Q: What is the starting design, and how does it sit on its target?

A: It is a nanobody against a cytidyltransferase-like domain-containing protein from a Candidatus Pacearchaeota archaeon. Every structure and binding effect here is inferred by computation rather than observed.

Target: MLNSGINEIVGFTNGCFDVLHVGHLKLFQFIKENCDILIVGIDSDRRVKELKGDNRPVNCEKDRALMLESLVSVDRVYIFDSEDALTTLVKNVNPDLMVVGADYKDKRVIGSEHAKKLIFFEKINGYSTTKIMESASGG

Starting nanobody: QVQLVESGGGLVQAGGSLRLSCAASGITFIIAKMAWYRQDPGKQRALVARIFPIGIASYDDSVKGRFTISRDNAKNTVHLQMNSLKPEDTAVYYCNAEVTLSGRTYWGQGTQVTVSS

Computed backbone of the complex, before any changes:
Amino acid sequence: MLNSGINEIVGFTNGCFDVLHVGHLKLFQFIKENCDILIVGIDSDRRVKELKGDNRPVNCEKDRALMLESLVSVDRVYIFDSEDALTTLVKNVNPDLMVVGADYKDKRVIGSEHAKKLIFFEKINGYSTTKIMESASGG
Amino acid sequence: QVQLVESGGGLVQAGGSLRLSCAASGITFIIAKMAWYRQDPGKQRALVARIFPIGIASYDDSVKGRFTISRDNAKNTVHLQMNSLKPEDTAVYYCNAEVTLSGRTYWGQGTQVTVSS
Repeated sequence: MLNSGINEIVGFTNGCFDVLHVGHLKLFQFIKENCDILIVGIDSDRRVKELKGDNRPVNCEKDRALMLESLVSVDRVYIFDSEDALTTLVKNVNPDLMVVGADYKDKRVIGSEHAKKLIFFEKINGYSTTKIMESASGG
Repeated sequence: QVQLVESGGGLVQAGGSLRLSCAASGITFIIAKMAWYRQDPGKQRALVARIFPIGIASYDDSVKGRFTISRDNAKNTVHLQMNSLKPEDTAVYYCNAEVTLSGRTYWGQGTQVTVSS
């Protein structure tokens, strides 16, 4: 008798996700097509400044979280402020599917030891927060 | 028009095997979540196994290790390999497709599996 249930498939990705663009949306759609629940980790404002400089982020962590939570593909957003916090987040999520950008193909992916499957996603050329910021400043 | 056509059902002795097939048309198969459900006499349909576009699969606990779901994106087909069949696996088995972009779900007509003791 089939009454024992079926485990939900959990997807995970992390990033800054500052000024959203089509590349971000394509990433989230791809993950959500392959899971029941998509959880997204975002870097805190402090961590973004450490990684990308004092003029980032453009959008604060509360606004970035709200924007992501408003997307149909994204089920939950968590904020992390260190490599250890990210590792702990991935461990607690225990995702069946973790997806990161293809730029990390030959690099250490923080927390991936706690994911069952890791996939590298090819970015769509021409979309980035940096390019959006350069266009808005006239140049 | 979406069509899901099951095949491969039949009568088999306990301990035997069957392979169910589902041919899909009229959908964008490569982004569809495919599944097998079954309906025991007098009961509601219950999920048996499912497989996502990239091949991640999950199973009802009662069929884990005995059943394997697979998909062939080139042929737009999904299969359910059923091994070590038990009389309690007797049911009508249905192919199901969920297309994530539209949110629509589709059902086949069903194929009978009967496992004799």

Numbering is sequential along each chain, not an antibody scheme. CDR2 lies across the target's helix residues Phe30 and Asn34 and strand residues Ile9, Leu97 and Lys117. The framework meets the target's N-terminal loop, and CDR3 touches its Glu33.

Q: The first candidate is I54T. In CDR2, Ile54 contacts the target's Phe30, Asn34 and Leu97. How does predicted binding compare with the template, the best design so far?

A: It is far worse. Thr54 adds a hydrogen bond to Asn34 but loses Leu97. A hydroxyl probably suits this largely hydrophobic patch poorly.

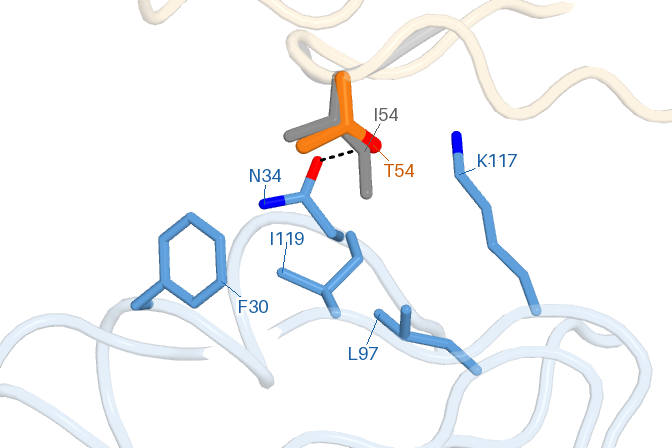
I54T near target Phe30, Asn34 and Leu97, with the old side chain gray, the new one orange and target residues blue. Dashes in these pictures mark polar contacts in a single prediction; the discussion ignores those that don't recur across predictions.

Q: K33F/R50N/I54N changes Ile54 again, along with CDR1's Lys33, which grazes target Asp36, and CDR2's Arg50, which forms a salt bridge with it. Is the predicted binder stronger or weaker?

A: Much weaker, with no reliable placement on the target. Losing the salt bridge and making position 54 polar could both hurt, but their effects cannot be separated.

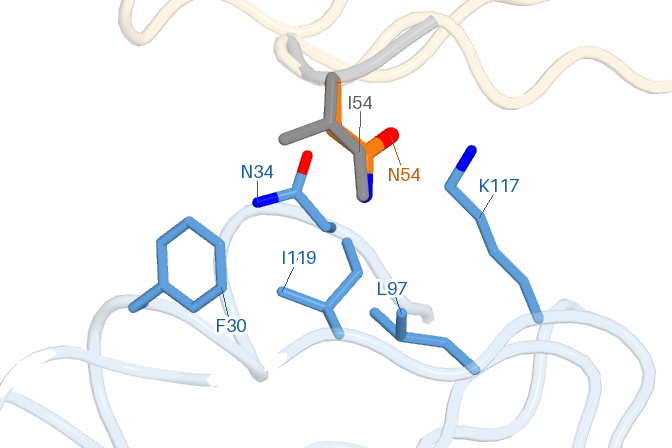
I54N, overlaid on the template's pose, near target Phe30, Asn34 and Leu97.

Q: Val99 in CDR3 has no consistent target contact. Does V99H do anything to predicted binding?

A: Yes, it strengthens it, and this becomes the template. His99 makes no lasting contact either, but binder Leu101 now meets target Lys32 and Glu33, while Thr100 eases off Glu33. The loop may be repositioned.

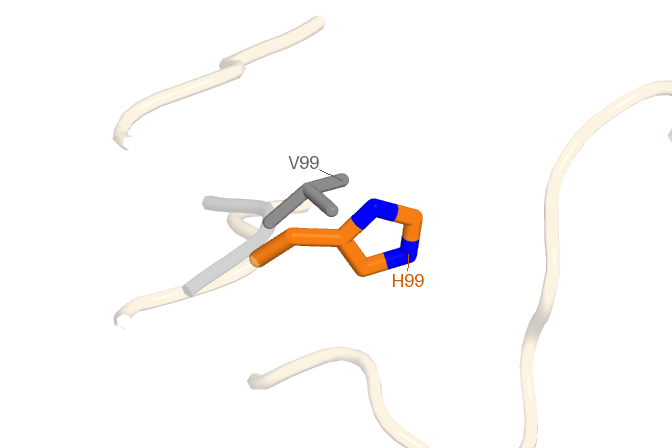
V99H, with no target residue close enough to show.

Q: In CDR2, Phe52 rests against target Ile9, Asn34 and Cys35, Ile56 against Ile9, Leu97 and Lys117, and Ser58 skims the N-terminal stretch. Is F52A/I56L/S58H tolerated?

A: No, predicted affinity falls sharply and no dependable pose emerges. Removing the ring plausibly leaves a gap, though the other substitutions may contribute.

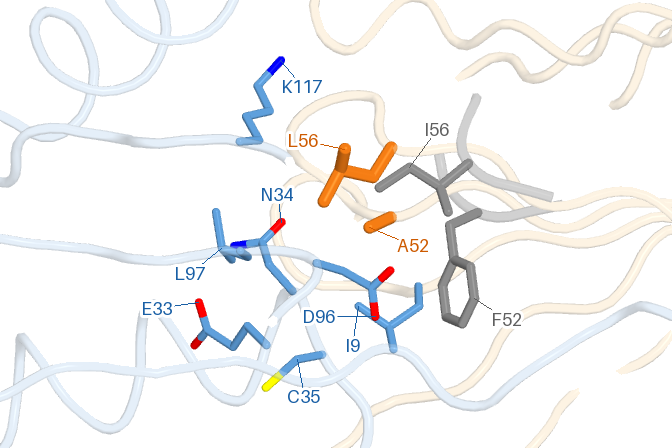
F52A and I56L near target Ile9, Asn34, Cys35 and Leu97.

Q: Ile31 in CDR1 lies against target Glu33. Following I31S, how does the binder compare?

A: It is predicted to bind better and becomes the template. Ser31 has no stable contact, so the reason is uncertain. Perhaps a hydrophobic group was a poor neighbour for the carboxylate.

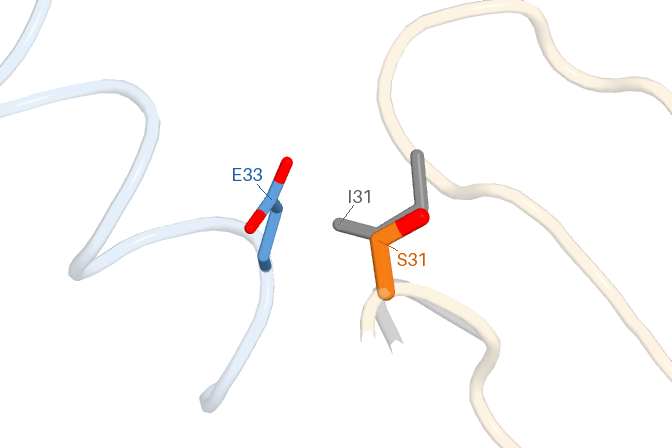
I31S beside target Glu33.

Q: F52L/S58F/Y59R replaces the ring on target Ile9, Asn34 and Cys35, plus two CDR2 residues that brush target Ile6. Stronger or weaker?

A: Far weaker, by prediction. Leu52 misses Cys35, and although Phe58 reaches Ile6 and Ile9, the binder's Ile54 and Ile56 each lose a hydrophobic partner. Arg59 finds no lasting contact. Together, the changes seem to unseat CDR2.

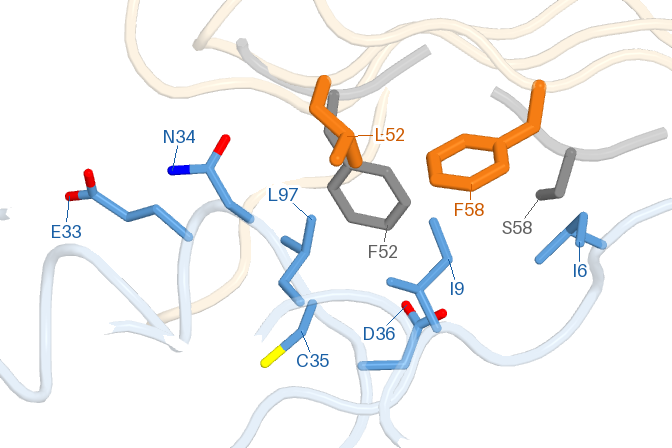
F52L and S58F near target Ile6, Ile9, Asn34 and Cys35.

Q: Ser31 is off the target, Ile54 sits in the patch around target Phe30, and Thr100 just reaches target Lys32 and Glu33. Does S31K/I54V/T100K affect binding?

A: Yes, it is predicted to strengthen it, and all three carry forward. Lys31 forms a salt bridge with target Glu33, and Lys100 with Asp36. Val54 keeps Phe30 and Asn34, trading Leu97 and Lys117 for Ile119. Charge pairing is a likely benefit, though no substitution is tested alone here.

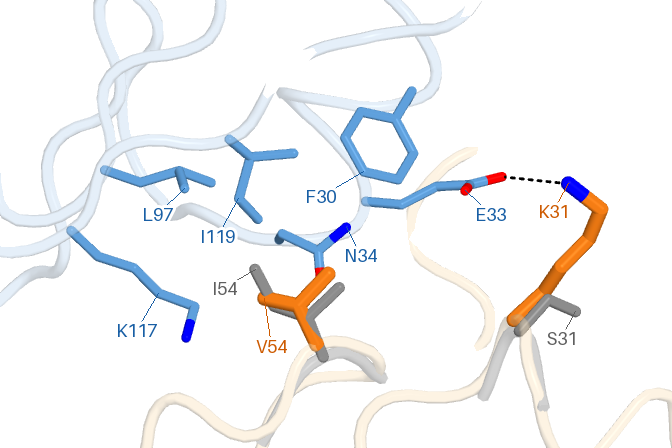
S31K and I54V near target Phe30, Glu33, Asn34 and Ile119.

Q: Leu101 in CDR3 covers Gln29, Lys32 and Glu33 on the target helix. Is L101V tolerated without loss of affinity?

A: No, predicted affinity drops. Val101 retains only Gln29, suggesting that it has too little reach in this template.

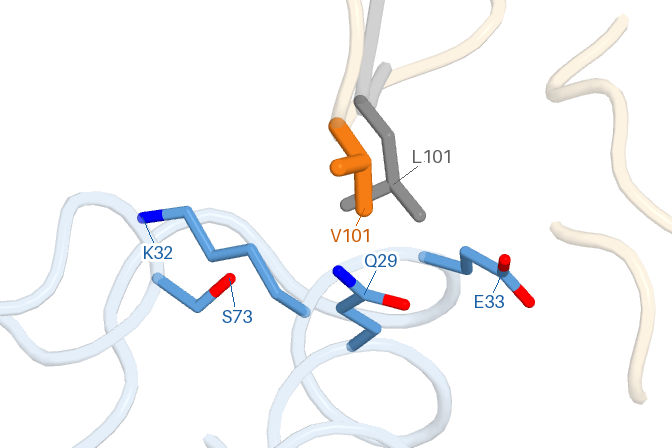
L101V near target Gln29, Lys32 and Glu33.

Q: Ser58 only grazes target Ile6, Asn7 and Ile9. How does S58T compare?

A: It is predicted to bind comparably, so the template stays. Thr58 rests on Ile9, but the extra methyl group apparently adds little.

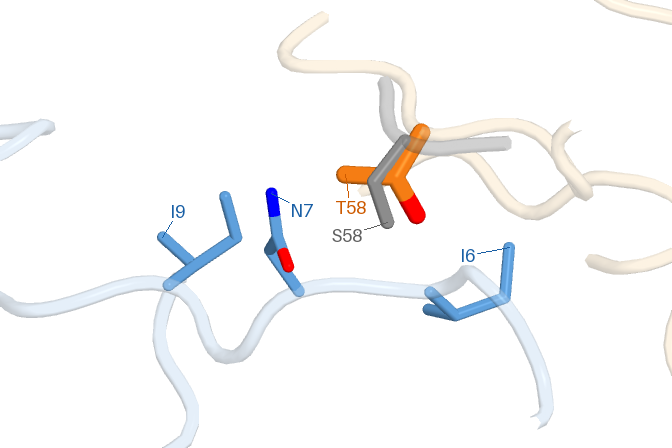
S58T near target Ile6, Asn7 and Ile9.

Q: The binder's Phe29, in CDR1, has no regular contact with the target. Is F29V stronger or weaker?

A: Weaker, in the prediction. Val29 is also off the target, but the salt bridge from Lys31 to target Glu33 disappears. The ring may support CDR1's shape.

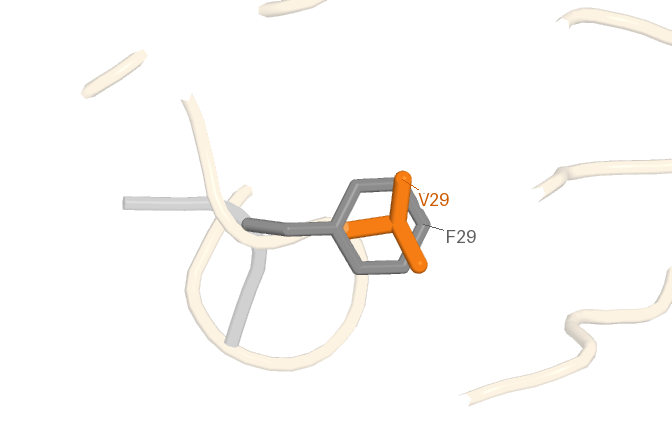
F29V, with the old binder overlaid on the new pose and no target residue close enough to show.

Q: Arg50 pairs with target Asp36 and hydrogen bonds to the backbone of target Asn7. Does R50E do anything?

A: Yes, it greatly weakens predicted binding, leaving no convincing pose. Glutamate cannot donate that hydrogen bond and would probably repel Asp36.

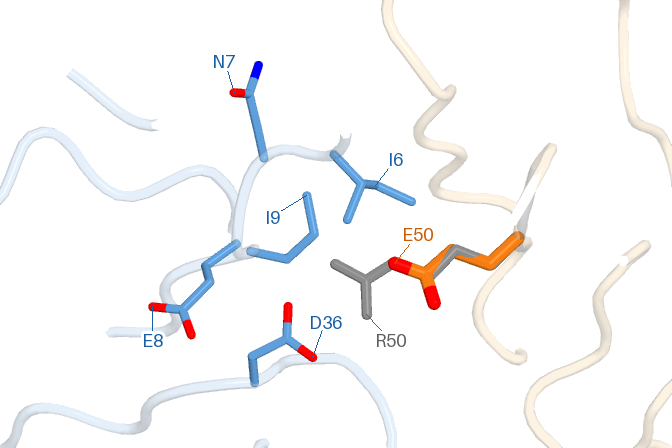
R50E, overlaid on the template's pose, near target Asn7 and Asp36.

Q: A32F/L101V/T105N shortens Leu101 on the target helix again, and changes CDR1's Ala32 and CDR3's Thr105, both off the target. Is it tolerated?

A: Yes, predicted affinity even improves, making this the template. Val101 now touches target Gln29 and Lys32, and His99 gains a hydrogen bond to Glu33. Phe32 and Asn105 make no consistent contact. Since L101V alone did worse, one or both probably help indirectly, perhaps by reshaping the loops.

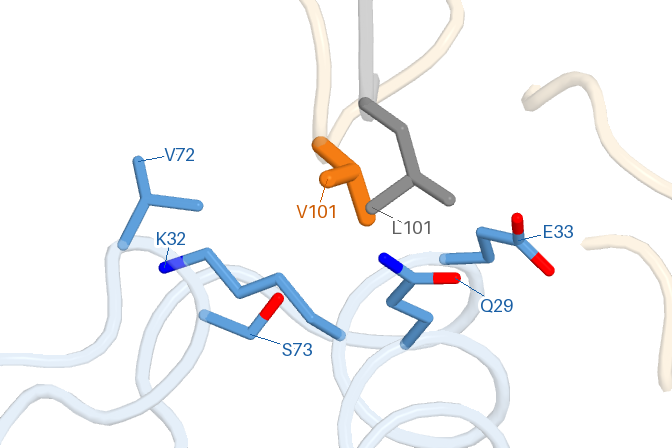
L101V near target Gln29, Lys32 and Glu33.

Q: Phe52 still spans target Ile9, Asn34 and Cys35. Following F52N, how does binding compare?

A: It is predicted to be far worse. Asn52 hydrogen bonds to the Asn34 backbone but loses Ile9 and Cys35, and Lys31 loses its salt bridge. A small amide apparently cannot replace the ring's broad surface.

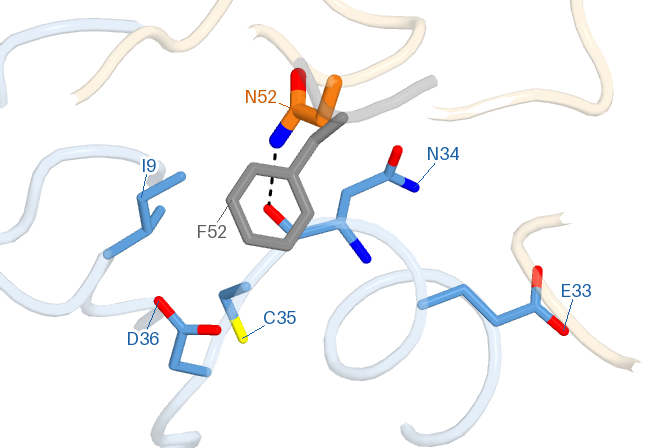
F52N near target Ile9, Asn34 and Cys35.

Q: F52Q/V54N/I56R changes three CDR2 residues that together cover target Ile9, Phe30, Asn34 and Leu97. Stronger or weaker?

A: Much weaker, by prediction, with no trustworthy pose. Polar groups probably fit this surface badly, and Arg56 may also repel target Lys117.

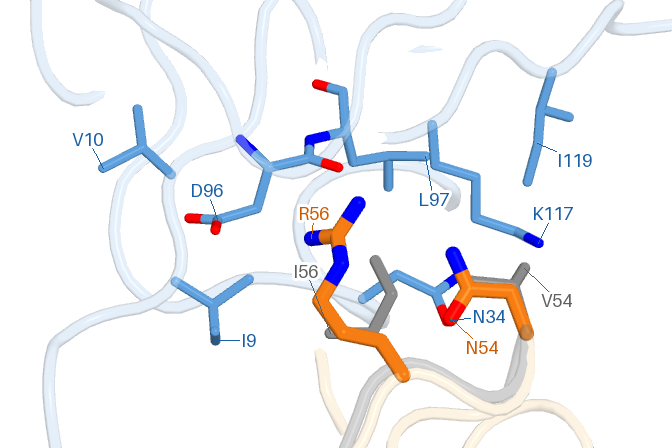
V54N and I56R, overlaid on the template's pose, near target Ile9, Leu97 and Lys117.

Q: R50N/F52Y/I56T alters the arginine paired with target Asp36, the ring over Asn34, and the isoleucine on Ile9, Leu97 and Lys117. Does it change binding?

A: Yes, it weakens predicted binding. Asn50 loses the salt bridge, and Thr56 keeps only Ile9. Tyr52 preserves the ring's contacts and hydrogen bonds to Asp36, which may soften the loss.

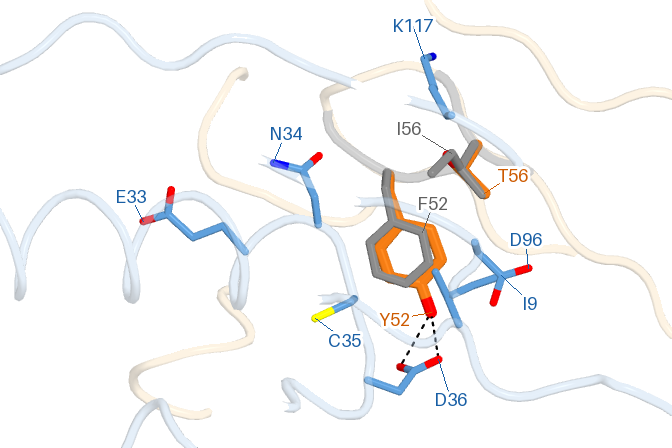
F52Y and I56T near target Ile9, Asn34, Asp36 and Lys117.

Q: Lys31 forms a salt bridge with target Glu33. Is K31N tolerated?

A: No, predicted affinity falls steeply. The shorter, neutral Asn31 hardly reaches Glu33, suggesting that the charge pair matters in this template.

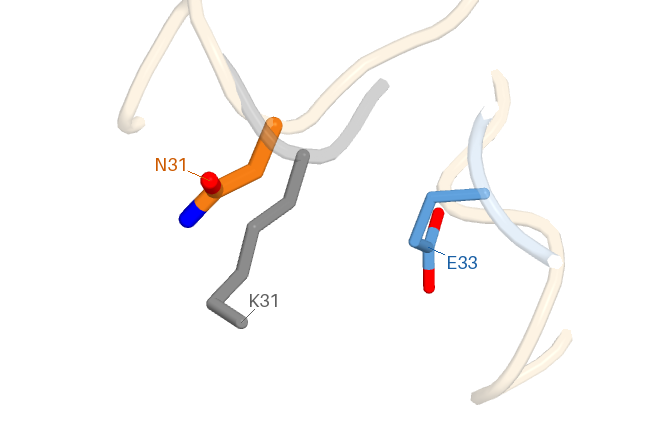
K31N beside target Glu33.

Q: F52Q/V54W/S58F replaces the ring on target Ile9, the valine against Phe30 and Ile119, and the serine skimming Ile6. How does it compare?

A: Predicted binding is far worse, and no credible pose appears. Losing the ring at 52 could explain this, as could crowding by the two bulky newcomers.

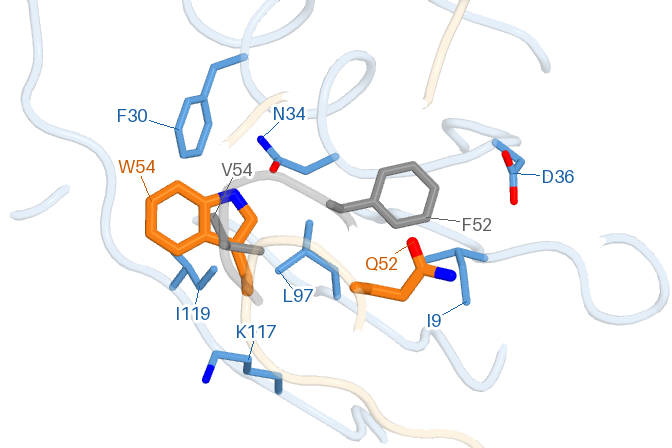
F52Q and V54W near target Ile9, Phe30, Asn34 and Ile119.

Q: Which design is best overall?

A: The one carrying I31K/A32F/I54V/V99H/T100K/L101V/T105N. It is predicted to bind far better than the start, with a confidently modelled interface.

Best nanobody: QVQLVESGGGLVQAGGSLRLSCAASGITFIKFKMAWYRQDPGKQRALVARIFPVGIASYDDSVKGRFTISRDNAKNTVHLQMNSLKPEDTAVYYCNAEHKVSGRNYWGQGTQVTVSS

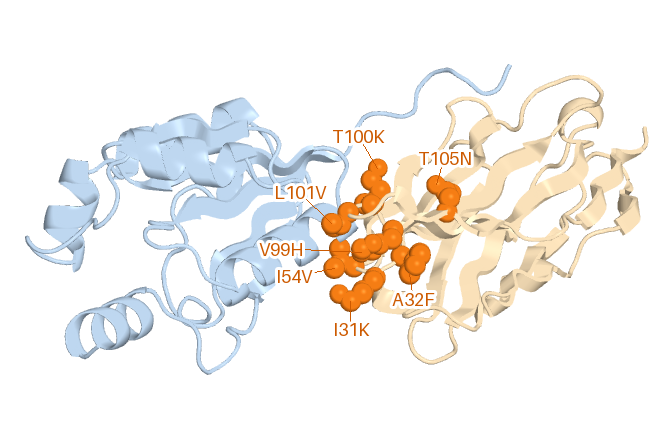
The final complex, with the target pale blue, the binder pale orange and side chains that differ from the start as orange spheres.

Q: What does this target want from a binder?

A: The predictions favor a hydrophobic CDR2 face: an aromatic ring at 52 over target Ile9, Asn34 and Cys35, valine or isoleucine at 54 against Phe30, and isoleucine at 56, although 56 is never varied alone. Around it they favor positive charge, with Arg50 and Lys100 at target Asp36 and Lys31 at Glu33. His99 and a hydrophobic residue at 101 cover the helix, with valine favored only in the company of A32F/T105N. Phe29 appears worth keeping as loop support, and 58 accepts serine or threonine. The predictions argue against small polar replacements at 52 or 54, a negative charge at 50, and exchanging Lys31 for asparagine.